Biochemist: The binder covers a patch of beta strands and an adjoining loop on a DUF3630 domain-containing protein from Acidobacteriota.

The target is: MTISLSLDEHQNLVSRLTDDQTETTASAADAPEALAALSEALDALEQDGFGECFWSQASGEYRWVFRRLDGRVRLAVLWCASVAVGFQHVYWGEAELEPWVSALRAEIASVQIPLPH

The starting design, a helical minibinder of 94 residues, is: SREEAEEESLRIQQALDALALRLFMTDDREEKRRIYREIIELARRALRLAEAGYRDEDLVNWFIRAFQNIKKFASPEFREELRELKSIIRRMRQ

Co-folded model of the target and the binder:
């Protein structure tokens, strides 16, 4: 399970989760808020063994769920377009906790958000 | 009634989402076995809706996606539960 973060042309924060030659994306309309939420979820994961955050989009929201299991991390990403539909599981992944969390924190730090002039 | 079937379909979808998440996030074997049985019962409820003429295509697709995830991470000891769940999902599609 590998993860990268970038901004798209509309300044949405985009994550790419790659596993076995498949790629899953999730995005957020407010990149500063989404980066902070993700960082806080990782803090909770390392401290309490569980982290959660939400990424808002115009058409719905993504829910990130992290669980620590015996030196490993499990990640589920869910999508919700409406309360009536509920949350759909779009990604499940697992990795070694320390290297993976370290890589994701490096991705968070690397995202450069342009300032308005 | 159609309204009751739509409400039941929504309850099944929401329960499936919550149970699938718990299944993935727990490492307790006995809890996993209970959750597999609950998911199988949800699938039977969805099949009964389909057989009664109230098949929900979105719900069927949710079960297919959930099964793909569950199978990918399942311990071999739950092979029979997987086989049963797959069988019910196939019948839903018909």
């Amino acid at each position: 399970m590998t993860i990268s973060l970038s901004l798209d042309e509309h300044q949405n924060l985009v994550s790419r989760l790659t596993d076995d030659q498949t790629e899953t994306t999730a995005s957020a309309a407010d990149a500063p808020e989404a980066l902070a939420a993700l960082s806080e979820a990782l803090d909770a994961l390392e401290q309490d063994g569980f982290g959660e955050c939400f990424w808002s989009q115009a058409s719905g929201e993504y829910r990130w769920v992290f669980r620590r299991l015996d030196g490993r991390v499990r990640l589920a990403v869910l999508w919700c377009a409406s309360v009536a539909v509920g949350f759909q599981h779009v990604y499940w992944g697992e990795a070694e906790l320390e290297p993976w969390v370290s890589a994701l924190r490096a991705e968070i730090a690397s995202v450069q958000i342009p300032l308005p002039h | 009634s159609r309204e009751e079937a739509e409400e039941e379909s929504l309850r099944i979808q929401q329960a499936l989402d919550a149970l699938a998440l718990r299944l993935f996030m727990t490492d307790d074997r006995e809890e996993k076995r209970r959750i597999y049985r609950e998911i199988i019962e949800l699938a039977r409820r969805a099949l009964r809706l389909a057989e009664a003429g109230y098949r929900d295509e979105d719900l069927v697709n949710w079960f297919i996606r959930a099964f793909q995830n569950i199978k990918k991470f399942a311990s071999p000891e739950f092979r029979e539960e997987l086989r049963e769940l797959k069988s019910i999902i196939r019948r839903m599609r018909q």

Structural biologist: All structures and binding outcomes here are computed, not measured. Mutated positions are the binder's, and the residues they touch are the target's.

Biochemist: We start with F to K at position 24, whose ring lies against R74, A76 and W92. Is the variant predicted to retain less affinity?

Structural biologist: Yes, far less, and it cannot be placed reliably on the target. A charged, flexible chain probably substitutes poorly for a ring on this largely nonpolar patch.

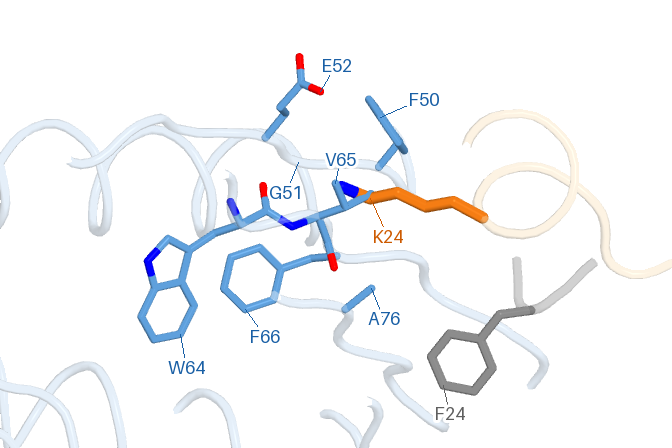
F to K at position 24, overlaid on the earlier pose near target F50, V65 and A76, with the old side chain gray, the new orange and target residues blue. Only one of the repeated predictions is pictured each time, with dashes for its possible hydrogen bonds; the discussion ignores those that don't recur across predictions.

Biochemist: Take A to Q at position 20, which touches H89 and W92, with R to Y at position 65, which grazes Q88. Does the modelled association weaken or strengthen?

Structural biologist: It weakens greatly. Q20 keeps only H89, and Y65 just brushes that residue. This round cannot apportion blame.

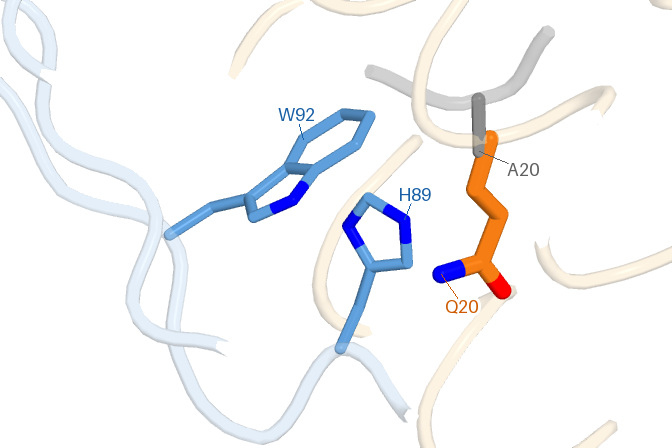
A to Q at position 20, beside target H89 and W92.

Biochemist: Binder D17 rests against F87 and H89. Does D to S at position 17 improve predicted recognition?

Structural biologist: Yes, and this becomes the current lead. Serine keeps a backbone hydrogen bond to H89 and adds a bond to F87's backbone. A small hydroxyl probably fits there better than a carboxylate.

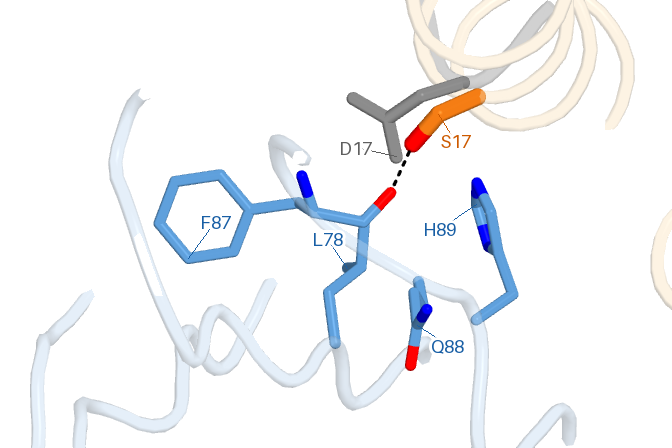
D to S at position 17, beside target F87, Q88 and H89.

Biochemist: Binder L10 touches A84. Would you expect L to G at position 10 to push affinity up or down?

Structural biologist: Neither, it seems, so leucine stays. Glycine makes no lasting contact, suggesting that this touch on the loop contributes little.

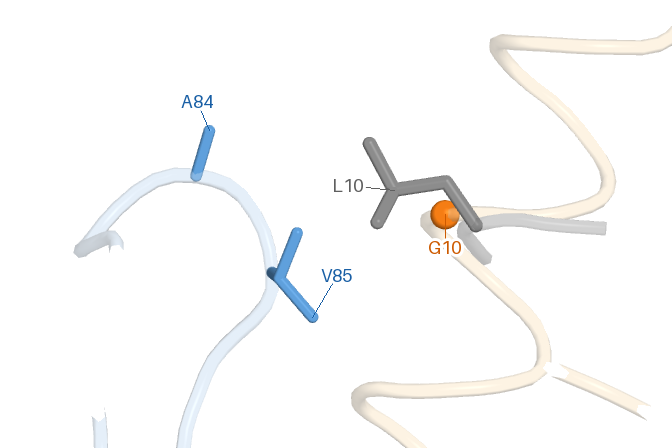
L to G at position 10, near target A84 and V85.

Biochemist: Binder I70 leans on W92. Does I to L at position 70 leave less predicted affinity than the current lead has?

Structural biologist: Yes, less. Leucine still meets W92, but binder L21 and M25 lose V65 as other contacts form. Its different branching may shift how the helices sit.

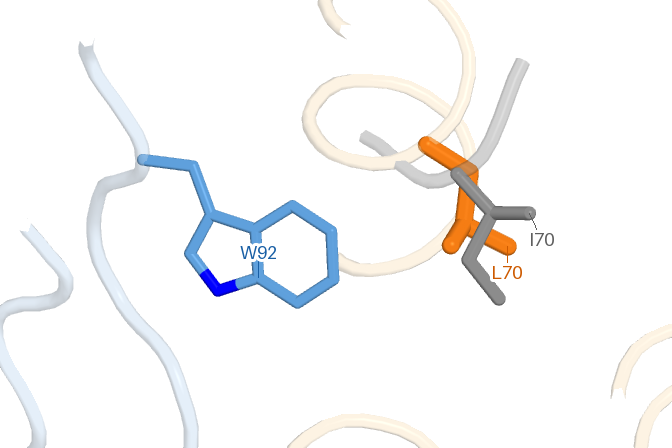
I to L at position 70, beside target W92.

Biochemist: Does V for the ring on R74, A76 and W92, that is, F to V at position 24, weaken or strengthen the modelled association?

Structural biologist: It weakens it sharply. Valine retains W92 but no longer packs against R74 or A76, probably because it is too short.

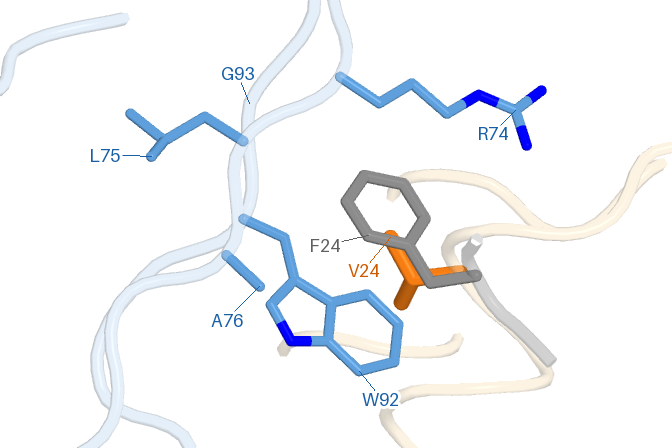
F to V at position 24, among target R74, A76 and W92.

Biochemist: Now F to M at position 24 comes with F to L at position 73, whose ring covers W92 and G93. Does predicted recognition improve?

Structural biologist: No, it worsens greatly. Methionine keeps the old partners and adds L75, while L73 loses G93. Flat rings may fit better here, though neither mutation is isolated.

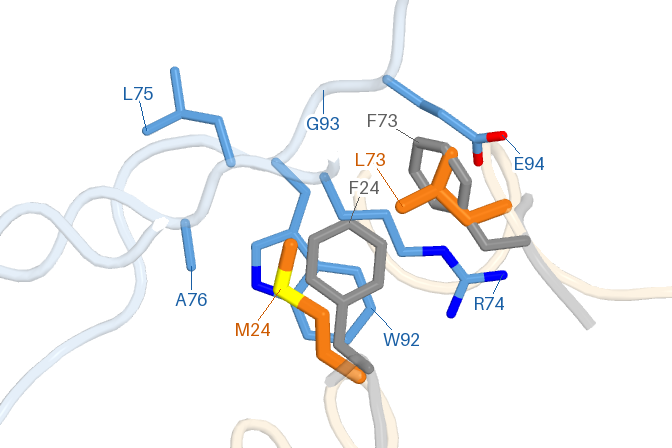
F to M at position 24 and F to L at position 73, near target R74, W92 and G93.

Biochemist: What is your view of A to Q at position 20 alone, where alanine meets H89 and W92: computed affinity up or down?

Structural biologist: Up, so it joins S17 in the current lead. Glutamine lies against H89, while binder Q13 gains Q88, L23 gains W92 and F24 gains V65. Some contacts disappear, but the helix seems to settle more favorably. That casts suspicion on the earlier tyrosine at position 65, although that variant also lacked S17.

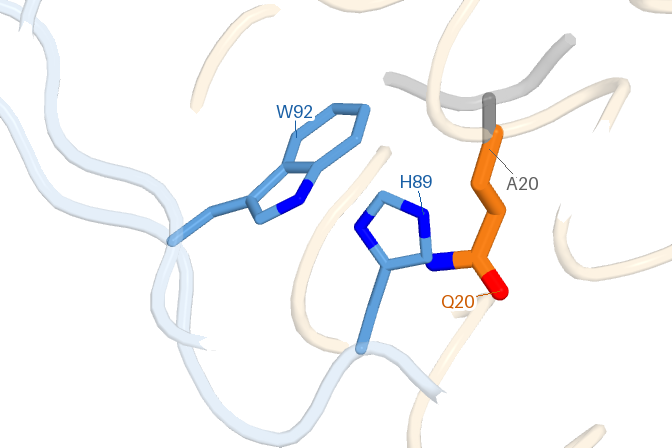
A to Q at position 20, beside target H89 and W92.

Biochemist: Binder M25 now touches F50 and R67. Is M to W at position 25 expected to leave less affinity?

Structural biologist: No, about the same, and methionine stays. Tryptophan keeps both partners and reaches V65, but binder F24 loses V65, so the changes may cancel.

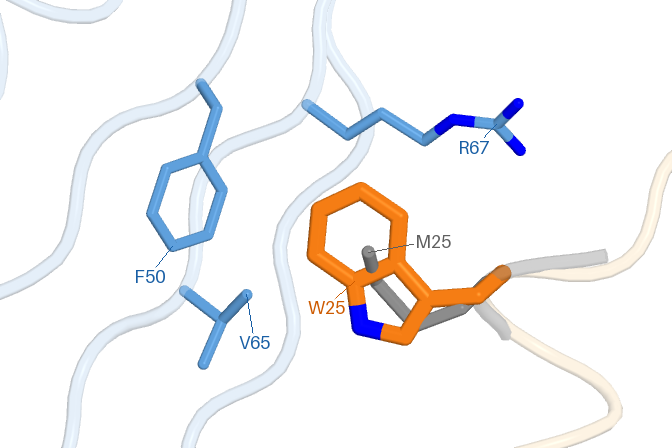
M to W at position 25, near target F50, V65 and R67.

Biochemist: Binder S17 hydrogen-bonds with F87 and H89. Does S to Q at position 17 weaken or strengthen the predicted association?

Structural biologist: It weakens it severely. The bond to F87's backbone disappears. Glutamine is probably too long to place its polar group where the hydroxyl sits.

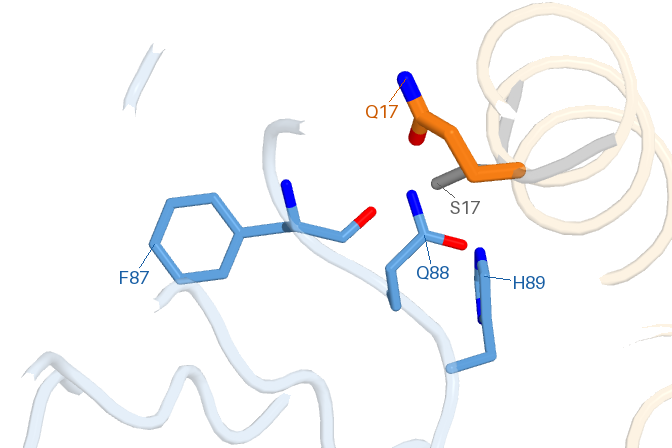
S to Q at position 17, beside target F87, Q88 and H89.

Biochemist: In the current lead, F24 nestles among V65, R67, R74, L75, A76 and W92. Does F to K at position 24 improve modelled recognition here?

Structural biologist: No, it is far worse. Lysine bonds to G93's backbone but packs only against W92. The polar gain apparently cannot repay the lost packing.

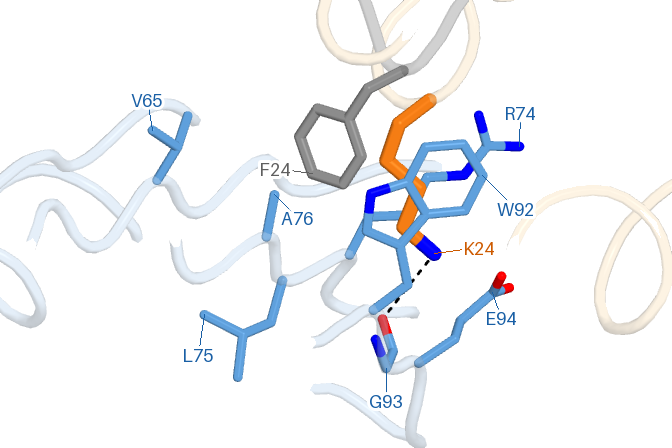
F to K at position 24, near target R74, W92 and G93.

Biochemist: And F to G at position 24, from that same ring: does expected affinity go up or down?

Structural biologist: Far down. Glycine makes backbone hydrogen bonds to R67 and R74 but has no side chain to pack, which suggests the ring supplies most of this position's value.

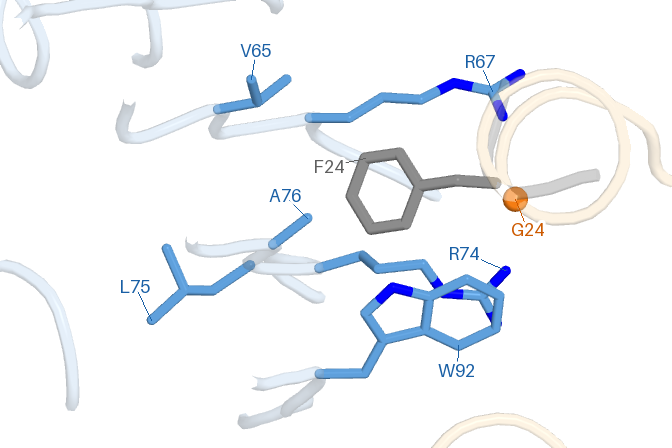
F to G at position 24, among target R67, R74 and W92.

Biochemist: Next, F to L at position 24 accompanies R to Q at position 65, whose arginine touches V90 and bonds to its backbone. Is less affinity predicted?

Structural biologist: Yes, less. Leucine reaches R74, A76 and W92 but misses the ring's other partners, while Q65 loses the bond and only skims the strand. Either loss could matter.

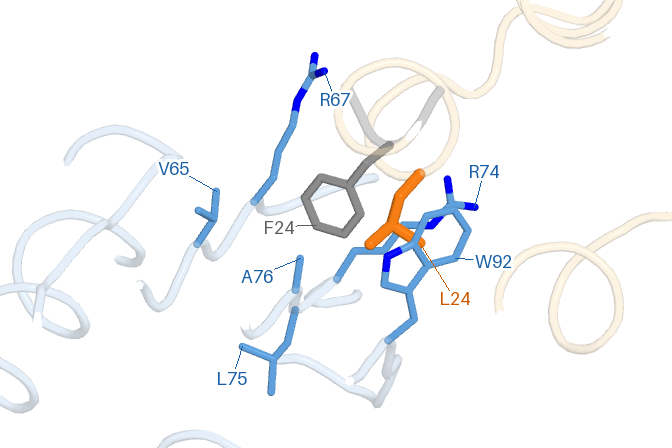
F to L at position 24, among target R74, A76 and W92.

Biochemist: Consider L to N at position 10 with Q to L at position 13. Both old residues touch V85, and Q13 also meets Q88. Is the modelled association weaker or stronger?

Structural biologist: Stronger, and both enter the current lead. N10 sits against A84, L13 keeps its partners and adds a backbone hydrogen bond to Q88, and binder Q14 gains V85. Leucine may suit the nonpolar V85, but the credit cannot be divided.

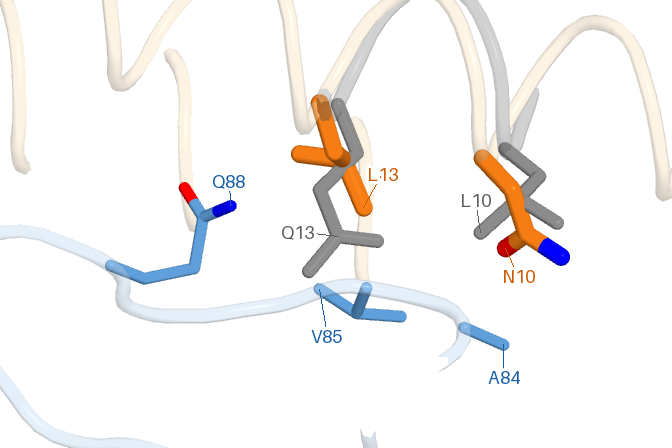
L to N at position 10 and Q to L at position 13, near target A84, V85 and Q88.

Biochemist: Binder F24 now meets R67, R74, L75, A76 and W92, while N69 lies against Y91 and W92 and bonds to the backbones of H89 and W92. Does F to I at position 24 with N to Y at position 69 improve predicted recognition?

Structural biologist: No, it worsens markedly. Isoleucine packs against only R74 and W92, and tyrosine trades asparagine's bonds for one to V90's backbone. Both mutations plausibly cost something.

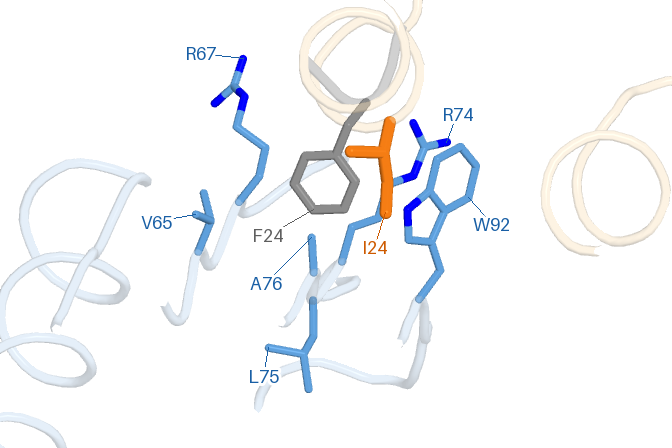
F to I at position 24, among target R67, R74 and W92.

Biochemist: Binder F73 spans R74, W92, G93 and E94. Which way does F to L at position 73 alone push computed affinity?

Structural biologist: Neither way, it seems, so phenylalanine stays. Leucine holds R74 and W92, which may be enough. This points to methionine at position 24 as the problem in the earlier pair, though the background differs.

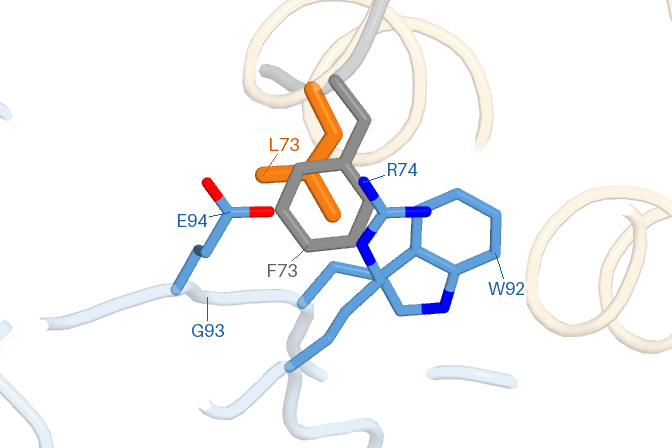
F to L at position 73, near target R74, W92, G93 and E94.

Biochemist: With I to M at position 70, where isoleucine touches W92, is less affinity expected?

Structural biologist: No, about the same, and isoleucine stays. Methionine also touches W92. So does leucine, so that contact doesn't explain their difference; perhaps an unbranched chain adapts more easily.

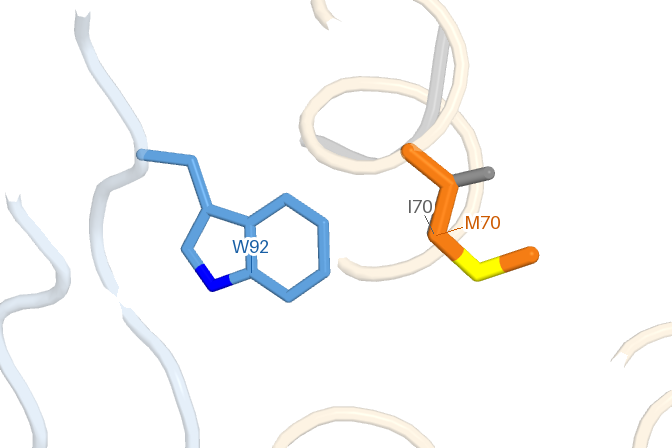
I to M at position 70, beside target W92.

Biochemist: Does F to L at position 24 alone, replacing the ring that bridges R67 and W92, weaken or strengthen the predicted association?

Structural biologist: It weakens it. Leucine keeps R74, A76 and W92 but loses R67 and L75. Being nonpolar seems insufficient without the ring's reach and shape.

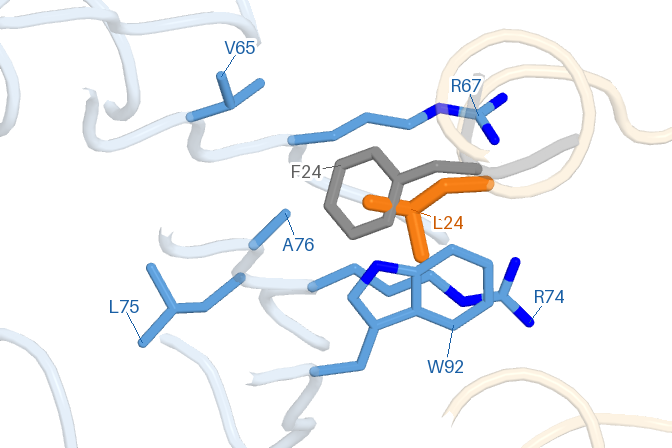
F to L at position 24, among target R67, L75 and W92.

Biochemist: Which design comes out best overall?

Structural biologist: The one carrying L to N at position 10, Q to L at position 13, D to S at position 17 and A to Q at position 20. It is predicted to bind far better than the start, with a confidently modelled interface.

Its sequence is: SREEAEEESNRILQALSALQLRLFMTDDREEKRRIYREIIELARRALRLAEAGYRDEDLVNWFIRAFQNIKKFASPEFREELRELKSIIRRMRQ

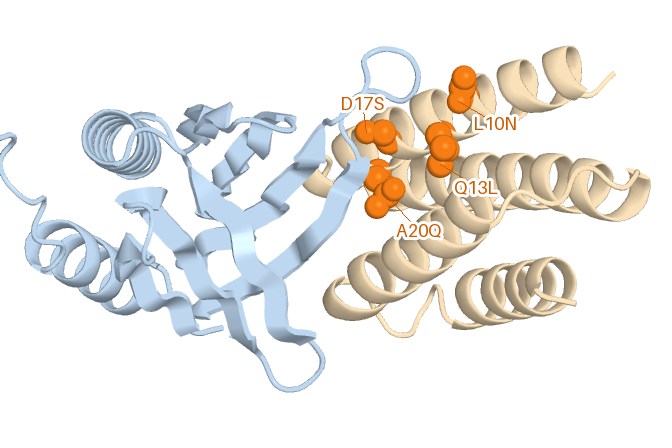
The whole final complex, with the target pale blue, the binder pale orange and side chains that differ from the start as orange spheres.

Biochemist: So what does this target want from a binder?

Structural biologist: On the binder's first helix, the predictions favor phenylalanine at position 24, seated among R67, R74, L75, A76 and W92. They also favor a small serine at 17 bonding to F87's backbone, glutamine at 20 against H89, and the pair of asparagine at 10 and leucine at 13 beside the target's loop.

On the third helix, they favor nonpolar side chains around W92: isoleucine or methionine at 70, and phenylalanine or leucine at 73. Binder R65 and N69 bond to the target's backbone and look worth keeping, though neither is changed alone. Position 25 tolerates tryptophan without gain. The predictions argue against glutamine at 17, leucine at 70 and, above all, exchanging the ring at 24 for a small, aliphatic or charged residue.